Biochemist: The target is a MoaD/ThiS family protein from a Paracoccaceae bacterium: MANVYLWSGVRALVDEENPLKIDGGNLEELLDNLIISYPNLKAIIQEGVSFSVDNKLVMSSTVERIKENSEVYIFQKISGG

The starting binder is a nanobody: QVQLQESGGGLVQAGGSLRLSCAASERTDSINIVGWFRQAPGREREFLAQIRWSDGSTYYAESVKDRTTISRDNAKNTVYLEMNNLNADDTGIYFCAAVVIPDPDDPPGDMYWGQGTQVTVSS

Predicted structure:
Amino acid sequence: MANVYLWSGVRALVDEENPLKIDGGNLEELLDNLIISYPNLKAIIQEGVSFSVDNKLVMSSTVERIKENSEVYIFQKISGG
Amino acid sequence: QVQLQESGGGLVQAGGSLRLSCAASERTDSINIVGWFRQAPGREREFLAQIRWSDGSTYYAESVKDRTTISRDNAKNTVYLEMNNLNADDTGIYFCAAVVIPDPDDPPGDMYWGQGTQVTVSS
């Protein structure tokens, strides 16, 4: 399982503390499983979020490999680009 | 909050080089990682390079690592991207992004994006 960290505003929606333990072999699978476990996150994730996986910045459209105990940060969409 | 401004884009001849700047709006010790991305017309935004604020360590996308350098000027709160041997596939909008973690015990913090700077490579 990966360790998923959500920013504070979103944590209130899921009533959980970081990290969340979520299965997935890549970022796409991880996000699907996150939404299955926490349906309230679906709209936020679909609107757009940013990521890091093991301290490496990635794009949501990239099939980034996720290993056991990977640290996945999910960031709020902020203005700009 | 942090605002980022890219500069240094424009028209460049094939085989030439670019040097882009990303200036942060204010000094902050909470900046964790600064990265560069680009987006070609009709394509998805892709990662190019990143630098960790604290120790200057770098990481590059495999596709560009042989001709790309990311660096930081601590005094100017600015990160640079240099890329050599440009070709038409390098045309696109280049964005910088910064991860800011105000409390290191409470990640992940936030990621801020610049507005982007256009780079156009002519033959």

Where do they meet?

Structural biologist: The binder's framework, CDR1 and CDR2 gather around the target's Asn55 to Ser61 stretch. CDR3 covers strand residues Tyr5, Tyr73, Phe75 and Ile78 of the target and its loop around Trp7. Numbering runs sequentially along each chain, without an antibody scheme. All structures and binding outcomes here are computed predictions, not laboratory measurements.

Biochemist: What does Y59L do in CDR2?

Structural biologist: Predicted binding is essentially unchanged, so the starting design remains the parent, the one to build on and compare against. Leucine rests against target Lys56 as tyrosine does, suggesting that this contact needs no aromatic ring.

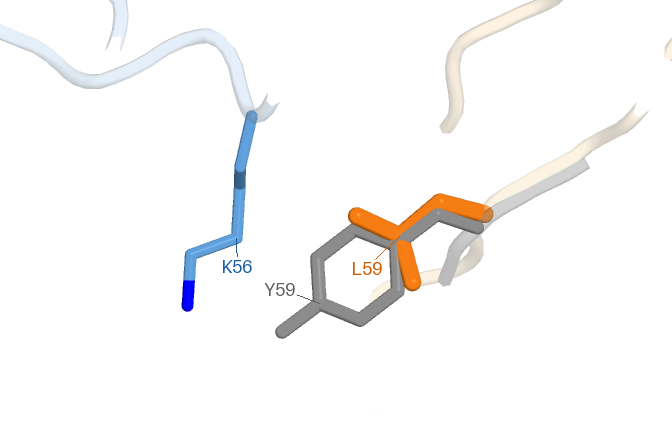
Y59L beside target Lys56, with the old side chain gray, the new one orange and target residues blue. In every panel, a dashed line is a polar contact in that particular model; the description keeps to bonds found in a majority of the models.

Biochemist: And D106P/Y112F in CDR3?

Structural biologist: The pair is predicted to diminish binding. Proline touches target Asn18 but cannot keep the aspartate's salt bridge to target Arg11, while binder Phe112 loses the tyrosine's contact with target Ile78. Either loss could matter.

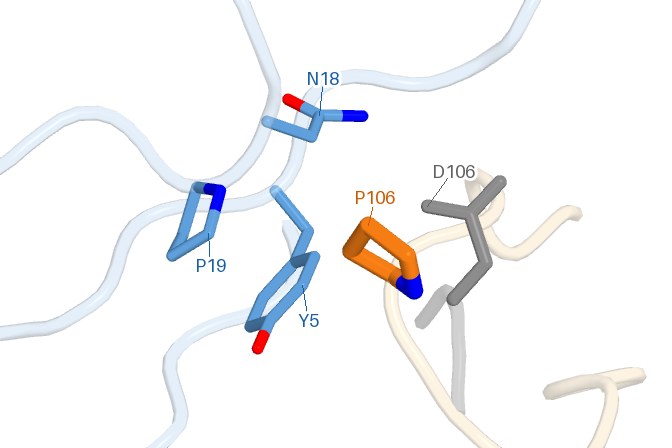
D106P near target Tyr5, Asn18 and Pro19, with the old binder laid onto the new pose.

Biochemist: How does Y59H/P108S fare?

Structural biologist: This variant is less likely to bind, by the model. Histidine still meets target Lys56. But binder Pro108 nestles among target Tyr5, Leu6, Trp7, Tyr73 and Phe75, whereas serine only grazes the edge of that patch. A small polar group probably suits this hydrophobic surface poorly, though histidine may share the blame.

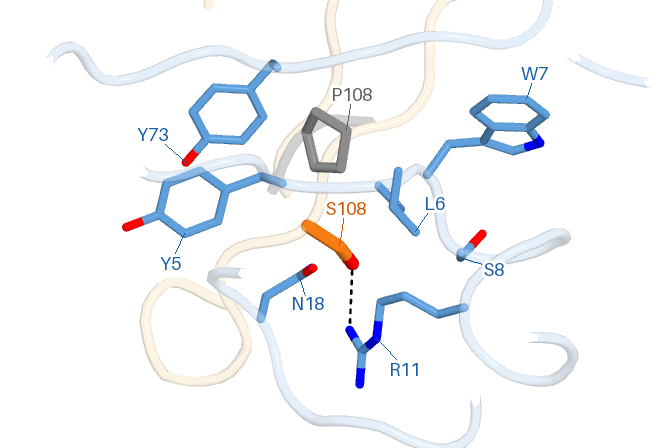
P108S with surrounding target residues, including Tyr5, Leu6, Trp7 and Tyr73.

Biochemist: What about V34A/P107G?

Structural biologist: It is predicted to diminish binding sharply. Glycine gives up the proline's packing against target Tyr5 and Tyr73 and its backbone hydrogen bond to target Asn18, and the salt bridge to target Arg11 also goes. Glycine may loosen CDR3. Binder position 34, in CDR1, has no stable target contact either way, but could affect the fold.

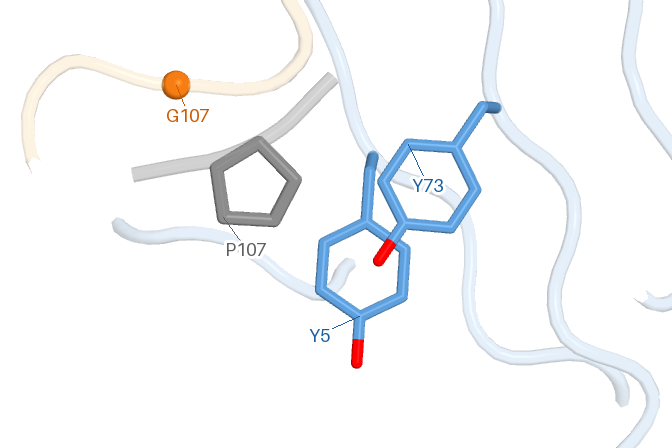
P107G beside target Tyr5 and Tyr73.

Biochemist: What happens with R52N/D110G?

Structural biologist: By the model, binding becomes far less likely. Binder position 52, in CDR2, loses a glancing contact with target Asn55, while position 110 only skims target Phe75, Gln76 and Ile78 before and after. Those direct contacts explain little, but binder Pro107 also leaves target Tyr5 and Tyr73, hinting at a shifted loop.

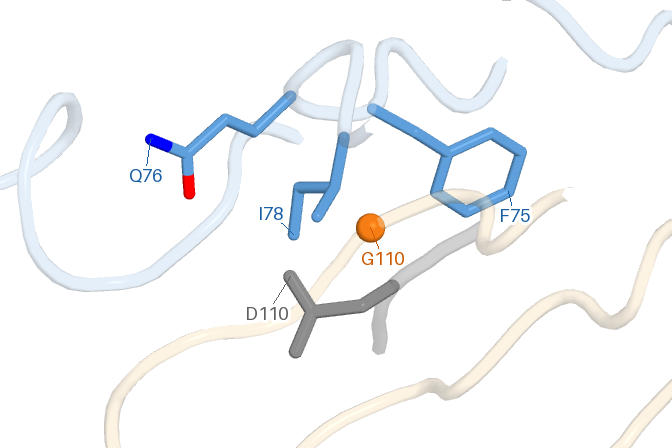
D110G near target Phe75, Gln76 and Ile78.

Biochemist: And D106Y/G109R?

Structural biologist: These replacements are predicted to diminish binding. Where glycine hardly reaches the target, arginine hydrogen-bonds to its Asn55 and leans on its Tyr73. However, tyrosine forfeits the salt bridge to target Arg11, and binder Pro107 and Pro108 both lose contacts. The gains apparently fail to cover the losses.

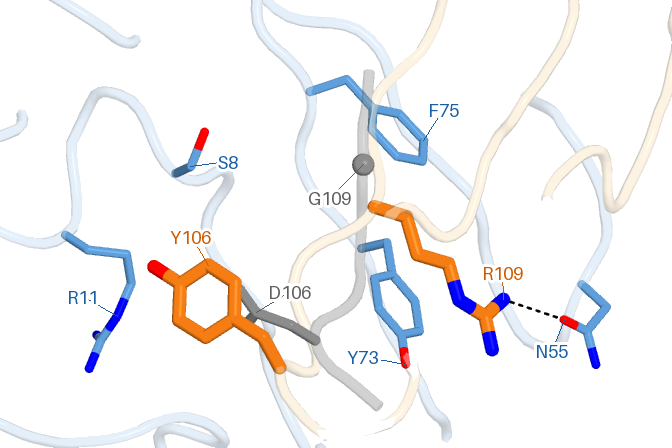
G109R and D106Y with target Ser8, Arg11, Asn55, Tyr73 and Phe75.

Biochemist: What comes of P108V/D110A?

Structural biologist: This pair is predicted to boost binding, and the variant becomes the parent. Valine occupies the same hydrophobic patch as proline, and alanine settles against target Gln76 and Ile78, which aspartate only brushes. Binder Asp106 trades its salt bridge for hydrogen bonds to target Ser8, while binder Pro107 lets go of target Tyr5 and Asn18. Removing a charge beside a nonpolar surface plausibly helps, but neither replacement can be credited alone.

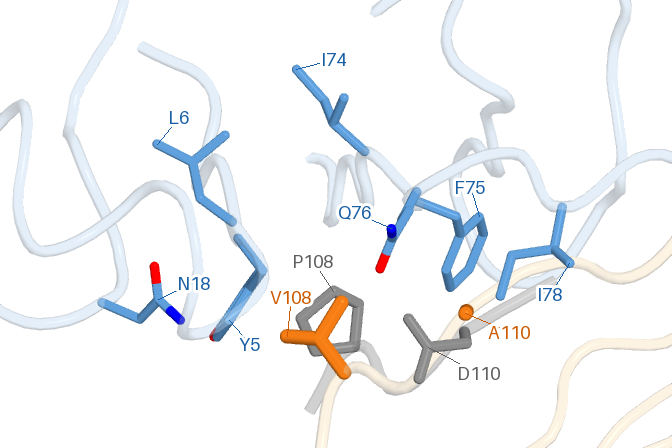
P108V and D110A among target residues including Tyr5, Leu6, Phe75, Gln76 and Ile78.

Biochemist: On that parent, what does Y59R/G109N do?

Structural biologist: It makes binding much less likely, by the model. Arginine keeps the contact with target Lys56 and adds a hydrogen bond to the backbone of target Leu57, but brings like charges together. Asparagine, like glycine, makes only marginal contact, and binder Asp106 loses its hold on target Ser8. Either repulsion or a disturbed loop could be responsible.

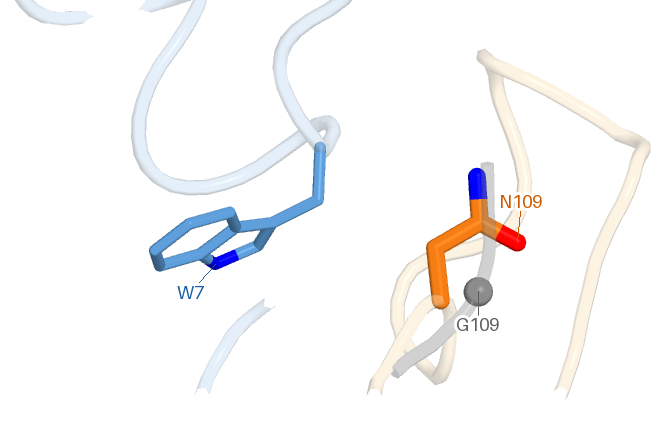
G109N beside target Trp7.

Biochemist: How about A110S/Y112M?

Structural biologist: That combination is predicted to diminish binding. Both binder positions still touch target Ile78, but serine lacks the alanine's contact with target Gln76, and binder Gln115 comes away from target Gly80. The added hydroxyl or the missing ring may spoil the fit.

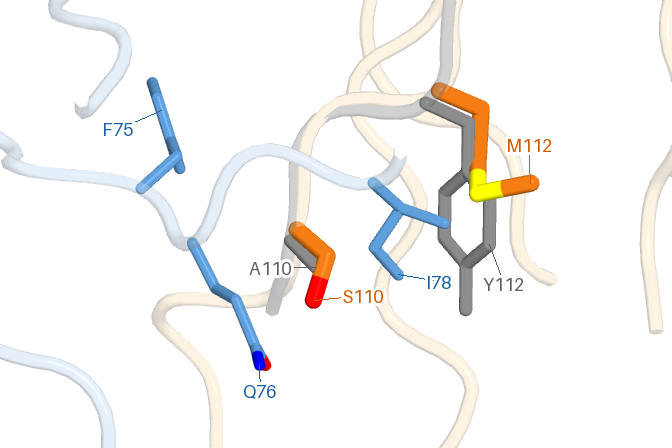
A110S and Y112M with target Phe75, Gln76 and Ile78.

Biochemist: And I101V alone?

Structural biologist: The variant is about as likely to bind as the parent, by the model, and is not carried forward. Neither side chain holds a target contact, so trimming a methyl group here seems unimportant.

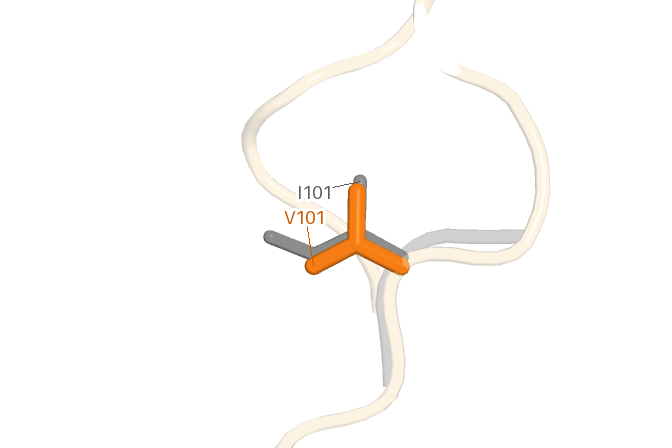
I101V, with no target residue close enough to draw.

Biochemist: What does S30G/P102R give?

Structural biologist: It is more likely to bind, by the model, and takes over as parent. Neither the CDR1 position nor the CDR3 position engages the target steadily, before or after. Binder Asp106 gains packing against target Trp7, so a change in loop shape is possible, but the contacts offer no firm explanation.

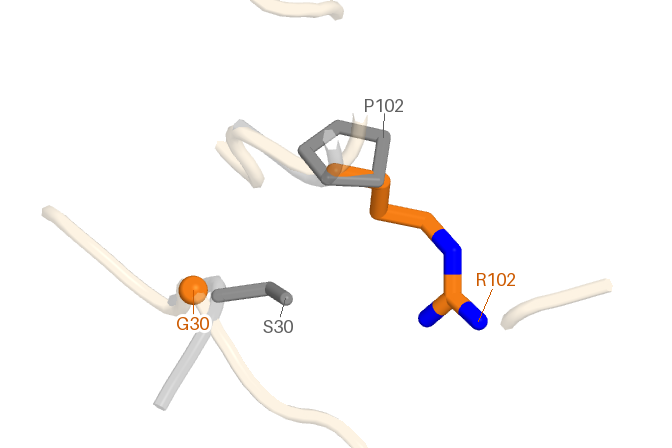
S30G and P102R, with no target residue near enough to show.

Biochemist: What is the effect of Q50D/G109L?

Structural biologist: The pair is predicted to diminish binding severely, and the model cannot place the binder reliably. In the parent, CDR2 residue Gln50 hydrogen-bonds to the target backbone at Asn55 and Leu57. Aspartate is shorter, charged and lacks the amide's hydrogen bond donor, so it may fail there. Without a trustworthy pose, the leucine's part is unclear.

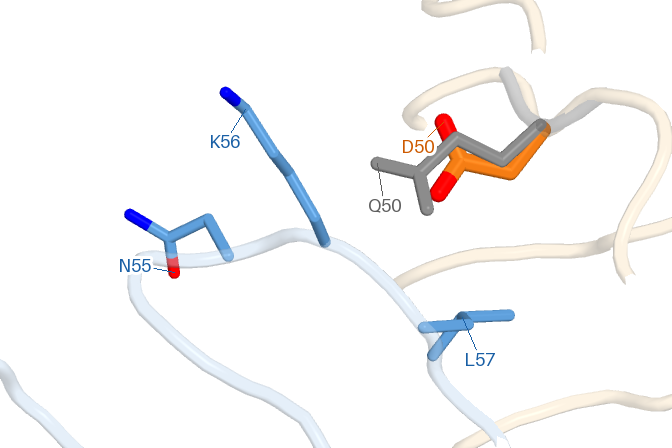
Q50D near target Asn55, Lys56 and Leu57, with the variant laid onto the earlier design's pose.

Biochemist: And I33L/G109L?

Structural biologist: Binding is less likely, by the model. Binder position 33 keeps its contact with target Leu57. Unlike glycine, binder Leu109 reaches well into the target's aromatic patch and forms a backbone hydrogen bond with its Gln76. Meanwhile binder Asp106 loses target Trp7 and Ser8, suggesting that the new packing displaces a useful arrangement.

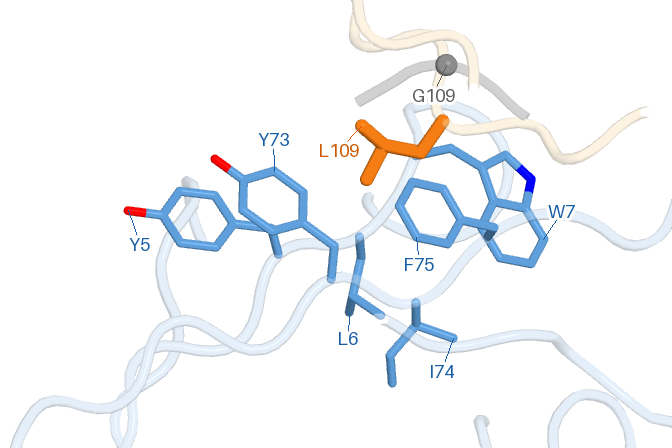
G109L among target Tyr5, Leu6, Trp7, Tyr73, Ile74 and Phe75.

Biochemist: What about V100I?

Structural biologist: This replacement is predicted to boost binding and joins the parent. Neither valine nor isoleucine has a lasting target contact. Binder Ala110 picks up packing against target Gln76, while binder Gln50 loses its packing against target Leu57. The larger side chain may support CDR3 from within, though that is only an inference.

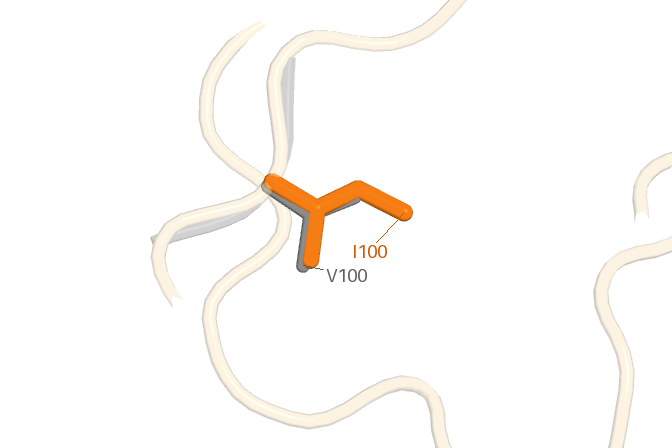
V100I, with no target residue within drawing distance.

Biochemist: How does Y59T/D106T compare?

Structural biologist: It is far less likely to bind, by the model. Binder Thr59 no longer reaches target Lys56. Binder Thr106 touches target Ser8 but lacks the aspartate's hydrogen bond to that residue's backbone and its contact with target Trp7. Separate parts of the interface thus lose contacts together.

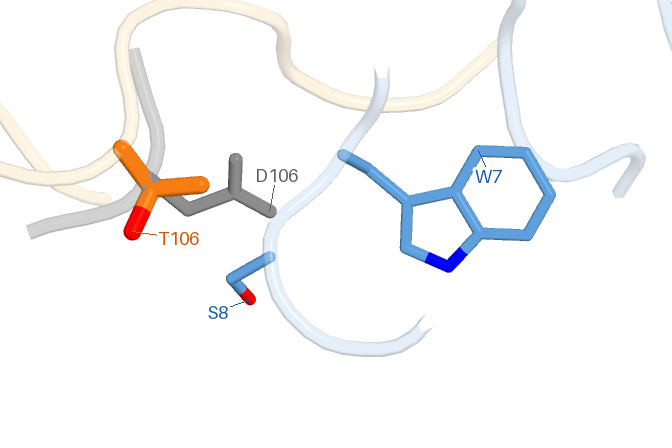
D106T beside target Trp7 and Ser8.

Biochemist: And V108L/M111L?

Structural biologist: Together they are predicted to diminish binding greatly. Binder Leu108 meets target Tyr5 and Tyr73 but loses the valine's contacts with target Leu6, Trp7 and Phe75. Binder Leu111 still lies against target Ser50 and Phe75, yet lacks the methionine's backbone hydrogen bonds with target Gln76 and Ile78. Both replacements are hydrophobic, so shape is the likelier problem.

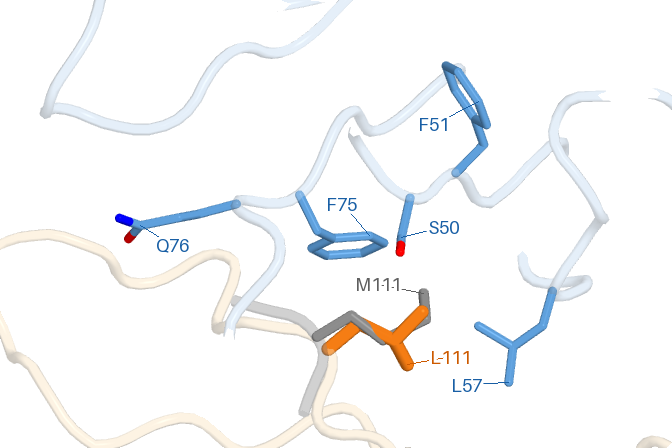
M111L with target Ser50, Phe51, Leu57, Phe75 and Gln76.

Biochemist: What does M111Y do?

Structural biologist: On its own, it makes binding much less likely, by the model. Tyrosine retains the methionine's contacts, backbone bonds included, and also reaches target Leu57. However, binder Phe47 loses that same leucine, binder Ala110 leaves target Gln76, and binder Trp113 loses its hydrogen bond to target Ser50. The rigid ring probably crowds a space that flexible methionine fits.

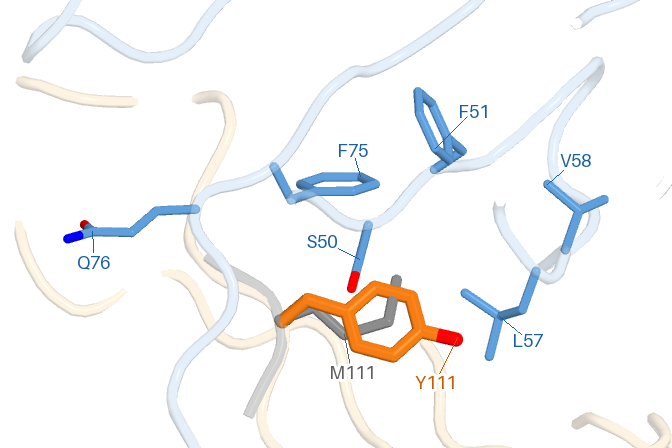
M111Y amid target residues including Ser50, Leu57, Phe75 and Gln76.

Biochemist: How about D105N/G109P?

Structural biologist: This pair is predicted to diminish binding markedly. Asparagine loses the aspartate's faint contact with target Ser8. Proline presses against target Tyr73 and Phe75, but binder Val108 loses that phenylalanine and binder Ala110 loses target Gln76. Proline may restrict a backbone shape that glycine allows, although the lost charge could also count.

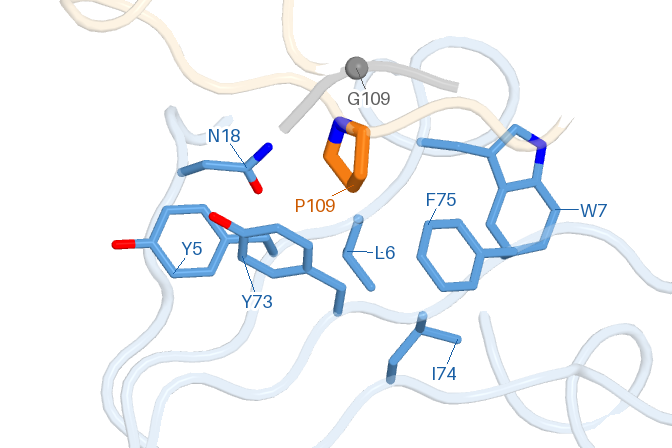
G109P near target residues including Trp7, Tyr73 and Phe75, with the old binder laid onto the new pose.

Biochemist: Which design comes out best overall?

Structural biologist: The one carrying S30G/V100I/P102R/P108V/D110A. By the model, it is far more likely to bind than the starting design, and its interface is predicted with confidence.

Its sequence is: QVQLQESGGGLVQAGGSLRLSCAASERTDGINIVGWFRQAPGREREFLAQIRWSDGSTYYAESVKDRTTISRDNAKNTVYLEMNNLNADDTGIYFCAAVIIRDPDDPVGAMYWGQGTQVTVSS

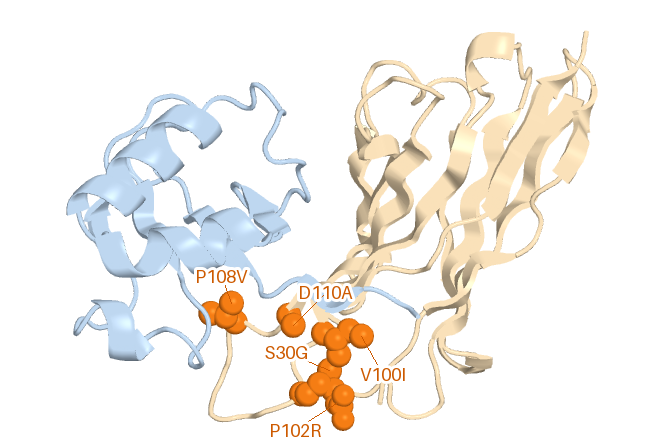
The whole final complex, with the target pale blue, the binder pale orange and side chains that differ from the start as orange spheres.

Biochemist: So what does this target want from a binder?

Structural biologist: The predictions favor a closely fitted CDR3. Compact, nonpolar Val108 and Ala110 on the binder, favored as a pair, cover the target's aromatic patch and its Gln76 and Ile78. Binder Asp106 accepts a hydrogen bond from the backbone of target Ser8. Flexible binder Met111 lies on target Phe75, and both it and binder Trp113 pair with the target backbone between Gln76 and Gly80. Away from the interface, the binder's Ile100 and its Gly30 and Arg102 pair seem to help indirectly.

Across the rest of the site, the favored design keeps hydrophobic binder Ile33, Phe37 and Phe47 around target Leu57, the amide of binder Gln50 against the target backbone, and a residue at binder position 59 that reaches target Lys56, such as tyrosine.

The predictions argue most directly against tyrosine at binder position 111. They also disfavor every variant that replaces binder Asp106 or Gly109, or puts serine or leucine at position 108, though each of those carries another replacement. Above all, they discourage added bulk that wins contacts at the expense of its neighbors.